# Fitting an antibody Fv to a stress-response A/B barrel protein

An acidic surface is awkward to cover: its carboxylates give up water reluctantly, while the nonpolar groups between them need close packing. This site, on a stress-response A/B barrel domain-containing protein from Burkholderiaceae, posed that problem across helices and loops. Every structure and outcome here was predicted, and no binding was measured.

Target sequence: MIPSKGPVRHIVLCRFRSEVAAPSRLAFFEQIRRLAEIPEIAFTNFQCGPNISPEGYGLDLADGFMMDFDSRDECFIYLAHPTHRAIVARLIEALEGGVHGLLVFDITLDSHEKPERKTRPVLHQHGNARSSRTAQPHD

Starting Fv: VH: QVQLQQPGAELVKPGASVKLSCKASGYTSTNVLMHWVKQRPGRGLEWIGRIFTPKGFTKYNEKFKSKATLTVDKPSSTAYMQLSSLTSEDSAVYYCARHDLEVGTGMGYWGQGTTVTVSS VL: QAVVTQESALTTSPGETVTLTCRSSTGSAEDGRATNWVQEKPDHLFTGLIGGISNRTPGVPARFSGSLIGNKAALTITGAQTEDEAIYFCALRFSSIWVFGGGTKLTVL

Backbone model:
């Protein structure tokens, strides 16, 4: 088991109350995206959108967002930030069952070594292409 | 108002270590990032790293990762930076800068700096 | 590591508006979104002015404002005063690492 010193993906799934329209849901996620403009909050690869899975195993968690942190420590600073807590307090008021309408799931990202600067950079579409396609919610 | 007190000067020998202090006084929140910055004459400012004081979480500029170690002593409201294996390149003024997350304006409050002189 | 570039020196007069700029070697507009502007006066007196794009540190005079101009972070002093003569540093954040520019010496004559 690798210690959680490396990069972390923070995943949040939401069960909004039925009267909360898609523009309002997107407005919450946009407020969270803009948190990366705060000097002490350093996340990347922000994605958000509706659950598009046809499988029916979503437990009515119909929307969500995710982002990456360099470590659990950076994620903790984000979670503890008063601006983040204020946004989340308003988000919770929009959820079915309040805090019970959130599912939060953190995973470690596999990062065993840093790229060598002698290694020729490869412009690669693979990782960003998958993230970019899932960042295109269709509401 | 928050004030950050740093010793004015430290004279040290090459190869030794030094531990620089930064004591916060006045009303302060606990939700703080303490940054450390190096200034050499004519060289501008270099960000060394910062520490999240409630939990001791550190982040370093890669250039300083093997040179500097940041710690805090919460009961005394004092942040520390230890510099190891000192050389003449480490002779500089070192500042602490307080970033209060409740205020949200980054490195808003600075100490007066400690001048470190590494003499052979 | 990215390089952060500032004007080396600017001259203004009391009452004039002056704008200092700060850009990264990458040229990305996102580079200026997490910014810190800092003033250095004689005897190592540092004061934070602006965090993020435009968030003024409490106690900083309203004549100091922050903005984005294209791919650059900007510090504008509206109605410069003689006490504004100082060196102004910007820092830009790349991921979780801060990089300072070389500083702009502002002369107010």
């Amino acid at each position: 088991m690798i210690p959680s010193k490396g990069p972390v993906r923070h995943i949040v799934l939401c069960r909004f109350r039925s009267e909360v329209a898609a523009p309002s849901r997107l407005a919450f996620f946009e407020q969270i995206r803009r948190l990366a403009e705060i000097p002490e909050i350093a996340f990347t690869n922000f994605q958000c959108g509706p659950n598009i899975s046809p499988e029916g195993y979503g437990l009515d968690l119909a929307d969500g967002f995710m982002m990456d942190f360099d470590s659990r420590d950076e994620c903790f600073i984000y979670l503890a930030h008063p601006t983040h807590r204020a946004i989340v307090a308003r988000l919770i008021e929009a959820l079915e069952g309040g805090v019970h309408g959130l599912l939060v799931f953190d995973i470690t990202l596999d990062s065993h070594e840093k790229p060598e600067r002698k290694t020729r950079p490869v412009l690669h579409q693979h990782g960003n292409a998958r993230s970019s396609r899932t960042a295109q919610p269709h509401d | 108002q928050v004030q950050l007190q740093q010793p004015g000067a430290e004279l040290v020998k090459p190869g030794a270590s030094v531990k620089l202090s930064c004591k916060a006084s006045g009303y302060t929140s606990t939700n703080v990032l303490m940054h450390w910055v190096k200034q050499r004459p004519g060289r501008g400012l270099e960000w060394i790293g910062r520490i999240f004081t409630p939990k001791g979480f550190t982040k370093y500029n890669e250039k300083f990762k093997s040179k500097a170690t940041l710690t805090v002593d919460k009961p005394s409201s004092t942040a520390y930076m230890q510099l190891s294996s000192l050389t003449s390149e480490d002779s500089a003024v070192y500042y602490c800068a307080r970033h209060d997350l409740e205020v949200g304006t980054g490195m808003g409050y600075w100490g007066q700096g400690t001048t470190v002189t590494v003499s052979s | 590591q990215a390089v952060v570039t500032q004007e080396s020196a600017l001259t203004t007069s009391p009452g004039e508006t002056v704008t200092l700029t700060c850009r990264s070697s990458t040229g990305s507009a996102e580079d200026g979104r997490a910014t810190n502007w800092v003033q250095e006066k004689p005897d190592h007196l540092f004061t934070g002015l602006i965090g993020g794009i435009s968030n003024r540190t409490p106690g900083v005079p309203a004549r100091f404002s922050g903005s984005l101009i294209g791919n650059k972070a900007a510090l504008t002093i509206t109605g410069a005063q003689t006490e504004d003569e100082a060196i102004y540093f910007c820092a830009l954040r790349f991921s979780s690492i801060w990089v300072f520019g070389g500083g702009t010496k502002l002369t107010v004559l």

Numbering runs sequentially along each chain, rather than by an antibody scheme. Each candidate was built on, and compared with, the baseline, meaning the best design up to that point.

## VH Lys55Leu and Phe57Ile

VH Lys55Leu with Phe57Ile scored below the baseline and was dropped. Both original side chains had rested against target Phe76, with Phe57 also meeting target Asp73. The candidate could not be placed reliably, so its contacts were unknown.

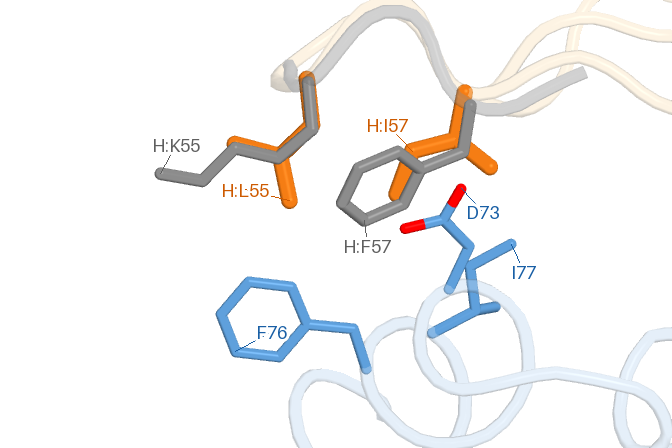
VH Lys55Leu and Phe57Ile near target Asp73, Phe76 and Ile77, with old side chains gray, new ones orange and target residues blue. These views use one predicted model apiece and draw its polar contacts as dashes; some don't hold up in repeat predictions, and the text doesn't count them.

## VH Asn31Tyr

VH Asn31Tyr was predicted to be deleterious and was set aside. The CDR-H1 asparagine had only grazed target Ala80. A bulky ring may have fitted poorly, but no dependable pose emerged to confirm this.

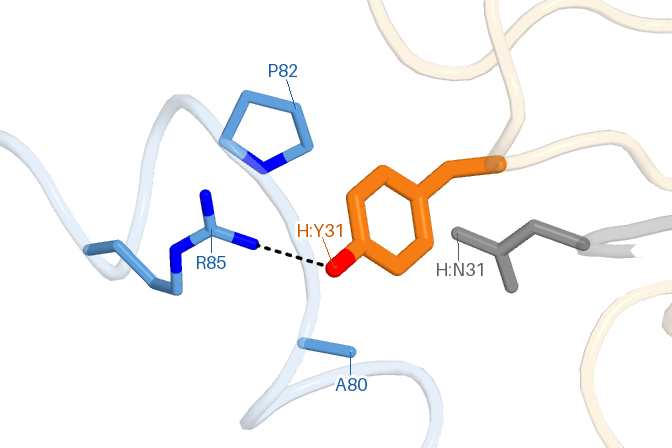
VH Asn31Tyr beside target Ala80, Pro82 and Arg85.

## VL Ala34Glu

VL Ala34Glu was expected to hurt, so alanine stayed. It had brushed target Ala36, Glu37 and Pro39. The candidate's placement was uncertain, though adding a carboxylate near target Glu37 plausibly caused repulsion.

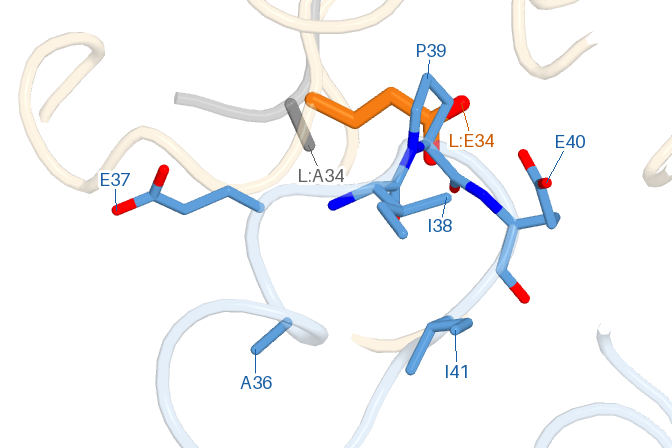
VL Ala34Glu, overlaid on the earlier pose, with target Ala36 through Ile41.

## VH Phe57Ile

On its own, VH Phe57Ile was inferior by the score and was rejected. Packing against target Asp73 and Phe76 gave way to an unresolved pose. A β-branched side chain was apparently a poor substitute for the flat ring, even with VH Lys55 intact.

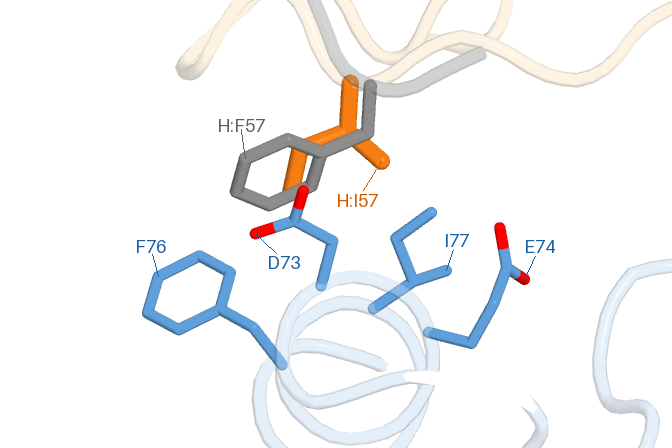
VH Phe57Ile with target Asp73, Glu74, Phe76 and Ile77.

## VH Leu101Met and VL Ser95Asn

VH Leu101Met with VL Ser95Asn scored far above the baseline and replaced it. In a shifted pose, methionine lay against target Glu40 and His81, as leucine had. Asparagine preserved serine's hydrogen bond to target Asp70 and added packing against that residue and target Thr44.

The flexible methionine may have settled more comfortably, and the longer amide may have filled spare room. Neither mutation was tested alone, so the credit belonged to the pair.

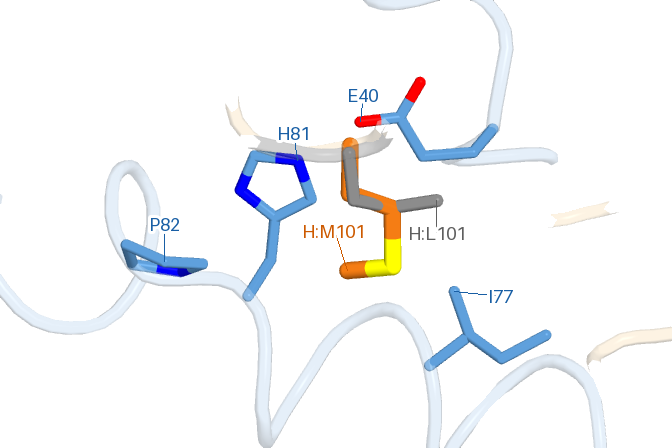
VH Leu101Met with target Glu40, Ile77, His81 and Pro82, the old binder overlaid on the new pose.

## VH Gly104Ser

VH Gly104Ser was predicted to be beneficial and was carried forward. Glycine had made marginal contact with target Pro39, whereas serine hydrogen-bonded to target Glu40. The pose moved, and VL Arg33 gained a salt bridge to target Glu37. The benefit could have come from the small polar side chain, a less flexible CDR-H3 or the repositioning.

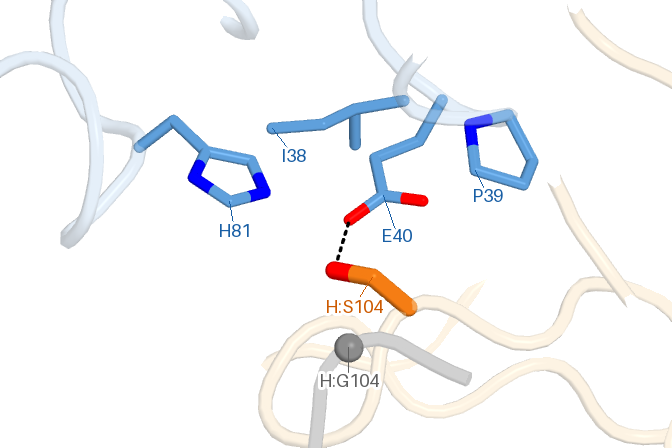
VH Gly104Ser near target Ile38, Pro39, Glu40 and His81.

## VL Ser28Trp and Arg33Tyr

VL Ser28Trp with Arg33Tyr was predicted to be neutral and was not adopted. Serine had lacked a stable partner, and tryptophan merely skimmed target Arg133. VL Arg33 had packed and paired with target Glu37 while lying near the target's own Arg33; tyrosine only brushed target Ala36, Glu37 and Arg133. Lost attraction and relieved repulsion may have cancelled.

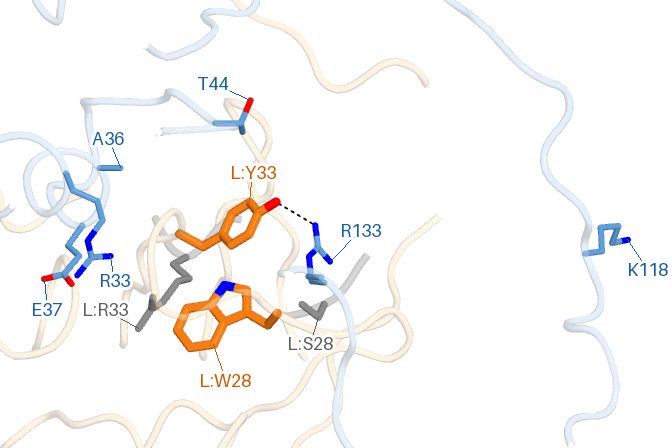
VL Ser28Trp and Arg33Tyr with target residues including Arg33, Ala36, Glu37 and Arg133.

## VH Glu102Asp

VH Glu102Asp scored level with the baseline, which stood. Neither acid held a persistent target contact in this pose, probably explaining why shortening the side chain mattered little.

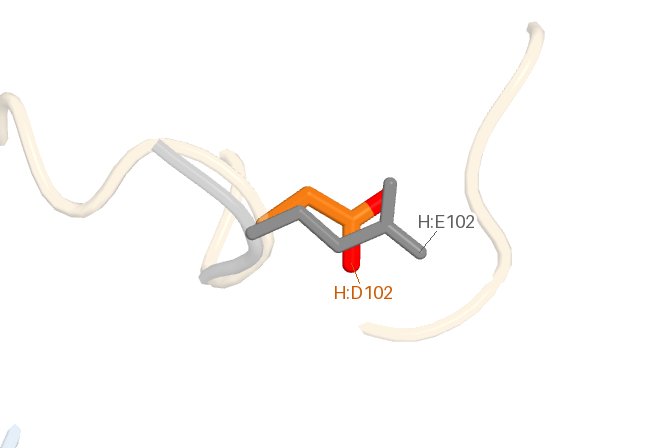
VH Glu102Asp, with no target residue near enough to draw.

## VH Lys55Ser and Ser104Ile

VH Lys55Ser with Ser104Ile was predicted to be strongly deleterious and was discarded. It removed the long side chain lying on target Phe76 and the serine bonded to target Glu40, and no reliable pose resulted. Lost packing or crowding by isoleucine could have contributed, but their shares could not be separated.

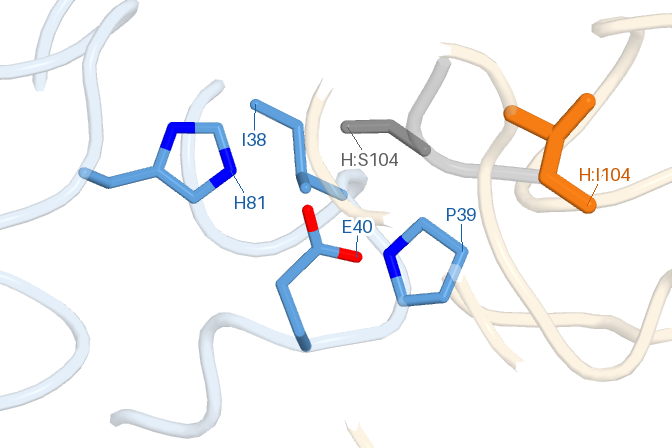
VH Ser104Ile, overlaid on the earlier pose, near target Ile38, Pro39, Glu40 and His81.

## VL Arg93Ser

VL Arg93Ser scored below the baseline, and arginine was retained. It had hydrogen-bonded to the target backbone at Ala36, Ile38, Pro39 and Ile41 and leaned on target Ala42. Serine reached only target Pro39, through packing and a backbone hydrogen bond.

As the pose shifted, VH Glu102 met target Pro82 and VL Ser96 bonded to the backbone of target Pro39. However, VH His99, VH Ser104 and VL Ile53 lost contacts with target Pro39, Glu40 and Glu37, respectively. A short hydroxyl apparently could not replace a guanidinium group serving a cluster of carbonyls.

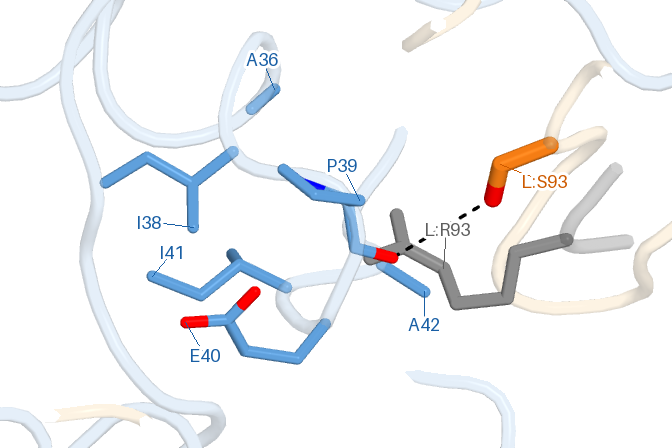
VL Arg93Ser with target Ala36 and Ile38 through Ala42.

## VL Asn95Met

VL Asn95Met was expected to make little difference and was not kept. In the current baseline, asparagine packed only against target Thr44; methionine also reached target Asp70 in an altered pose. The extra contact brought no evident gain.

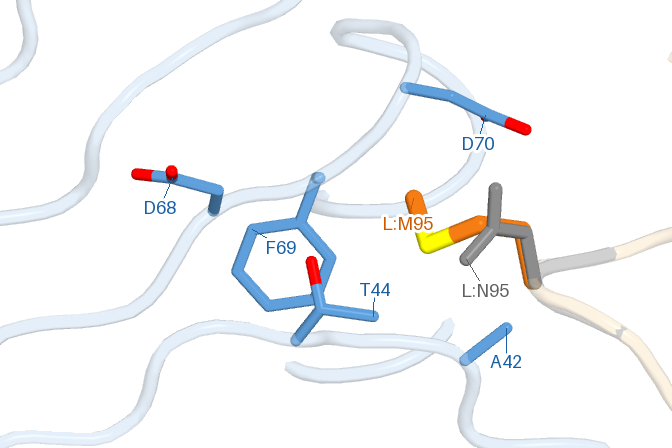
VL Asn95Met near target Ala42, Thr44 and Asp70, the old binder overlaid on the new pose.

## VL Ser28Ala and Gly51Tyr

VL Ser28Ala with Gly51Tyr was equivalent by the score, leaving the baseline unchanged. VL position 28 still had no lasting contact. The framework glycine had scarcely reached target Pro39, while tyrosine covered target Pro39 and Glu40 and hydrogen-bonded to the latter.

The binder moved, with VH Asn31 bonding to the backbone of target Ala80 and VH Glu102 gaining packing on target Pro82 and a salt bridge to target Arg85. Meanwhile, VH His99 left target Pro39, and both it and VH Ser104 lost hydrogen bonds to target Glu40. Gains and losses seemed to balance.

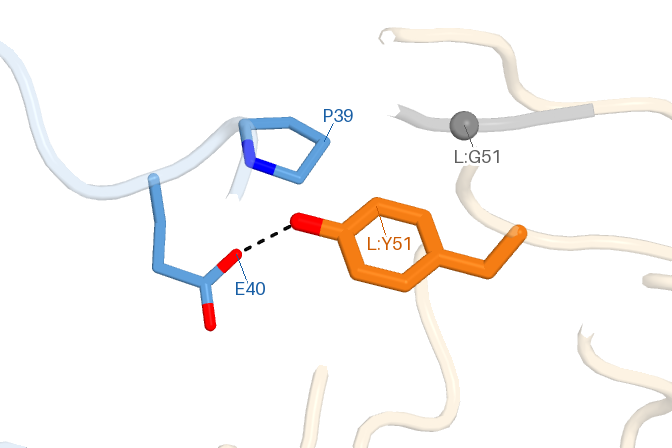
VL Gly51Tyr beside target Pro39 and Glu40.

## VH Phe57Leu

VH Phe57Leu was expected to hurt and was passed over. Leucine maintained contact with target Asp73 but not Phe76, and the salt bridge from VL Arg33 to target Glu37 also disappeared. The smaller side chain probably fell short of the target ring in this setting.

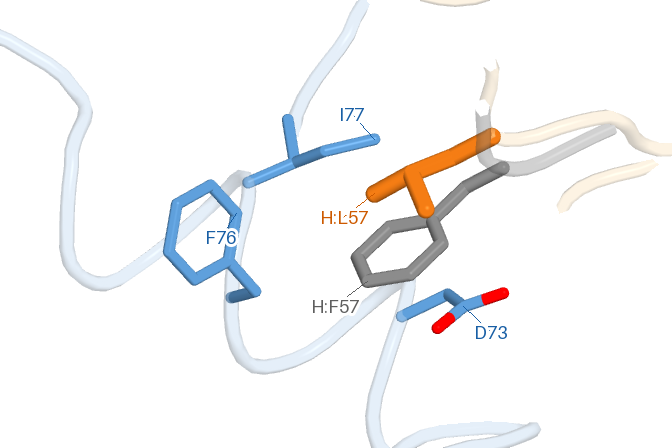
VH Phe57Leu with target Asp73, Phe76 and Ile77.

## VH His99Ala

VH His99Ala was superior by the score and became the baseline. Histidine had lain against target Pro39 and Glu40 and hydrogen-bonded to the glutamate; alanine kept only the Glu40 packing. VH Met101 gained a backbone hydrogen bond with target His81 and contact with target Pro82, while VH Ser104 switched its hydrogen bond from target Glu40 to His81.

Removing the ring may have let CDR-H3 settle toward target His81, so that a smaller side chain helped through its neighbours.

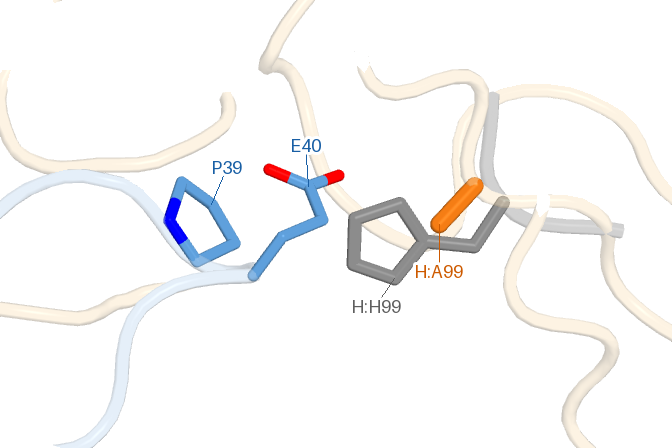
VH His99Ala next to target Pro39 and Glu40.

## VH Phe57Leu on the Ala99 baseline

Repeated on this baseline, VH Phe57Leu was predicted to be neutral, and phenylalanine stayed. The pose adjusted, and leucine now met both target Asp73 and Phe76, as the ring had. Together, the leucine candidates suggested that reaching target Phe76 mattered more than aromaticity itself.

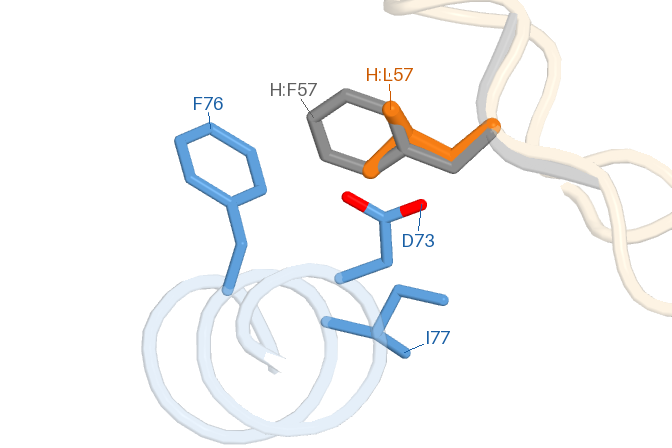
VH Phe57Leu near target Asp73, Phe76 and Ile77, the old binder overlaid on the new pose.

## VH Lys59His and VL Ser96Lys

VH Lys59His with VL Ser96Lys scored below the baseline and was dropped. VH Lys59 had formed a salt bridge to target Asp70, but histidine found no regular partner. VL Ser96 had hydrogen-bonded to target Asp70 through backbone and side chain and touched target Glu74. Its replacement packed against both acids and paired with Glu74. That new salt bridge apparently did not repay the polar contacts lost at target Asp70.

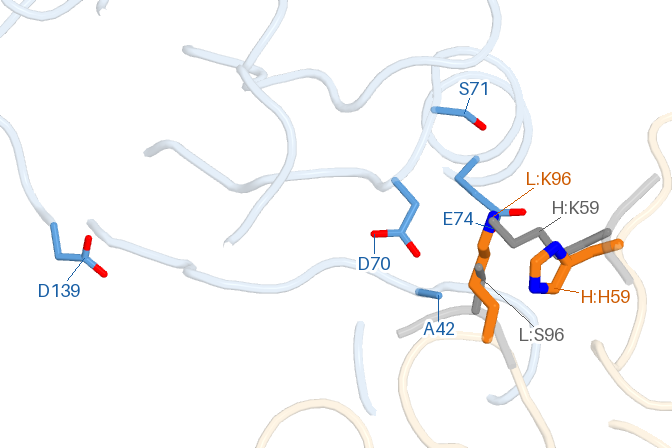
VH Lys59His and VL Ser96Lys with target residues including Asp70, Ser71 and Glu74.

## VH Ser104Arg and Thr105Arg

VH Ser104Arg with Thr105Arg was predicted to be deleterious and was rejected. VH position 104 traded its hydrogen bond to target His81 for a glancing contact with target Glu40, while position 105 still only skimmed target Pro39 and Glu40. VH Met101 also lost its backbone bond with target His81. Neither arginine formed a salt bridge, so they probably added bulk with little compensation.

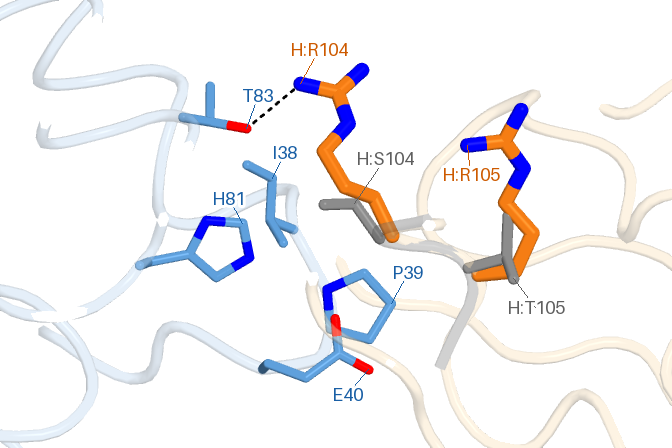
VH Ser104Arg and Thr105Arg near target Pro39, Glu40, His81 and Thr83.

## The resulting design and what the target favored

The best design carried VH His99Ala, Leu101Met and Gly104Ser with VL Ser95Asn. It scored far above the starting Fv, and its interface was predicted with confidence.

Final Fv: VH: QVQLQQPGAELVKPGASVKLSCKASGYTSTNVLMHWVKQRPGRGLEWIGRIFTPKGFTKYNEKFKSKATLTVDKPSSTAYMQLSSLTSEDSAVYYCARADMEVSTGMGYWGQGTTVTVSS VL: QAVVTQESALTTSPGETVTLTCRSSTGSAEDGRATNWVQEKPDHLFTGLIGGISNRTPGVPARFSGSLIGNKAALTITGAQTEDEAIYFCALRFNSIWVFGGGTKLTVL

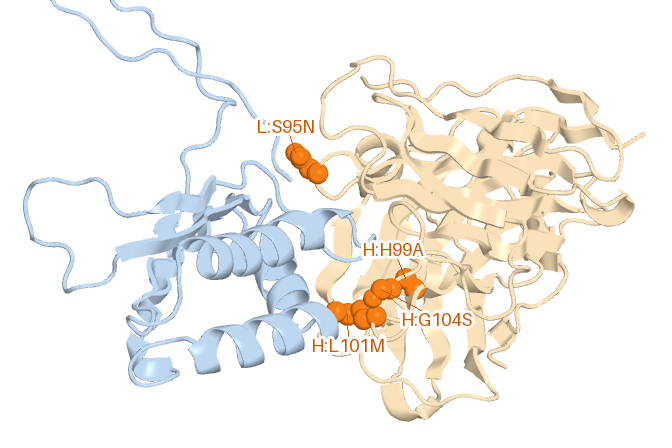
The final complex, with the target pale blue, the binder pale orange and side chains that differ from the start as orange spheres.

The predictions favored polar groups with specific partners: VL Arg93 for the target backbone between Ala36 and Ile41, and VH Lys59 together with VL Ser96 for target Asp70. At VH 57 they favored a hydrophobic side chain reaching target Phe76, most dependably phenylalanine. VH Arg50, VH Phe52 and VL Trp98 also contacted the target but were never varied.

In CDR-H3, the preference was for a small alanine at 99 and a compact, polar serine at 104, near target Glu40 and His81. Methionine at VH 101 was favored jointly with asparagine at VL 95, where methionine was also tolerated.

The predictions argued against glutamate at VL 34, tyrosine at VH 31, isoleucine at VH 57 and serine at VL 93. Bulky residues at VH 104 and replacements of VH Lys55 also fared poorly, though they were tried only in pairs. Even on this acidic surface, extra positive charge was not enough to improve predicted binding.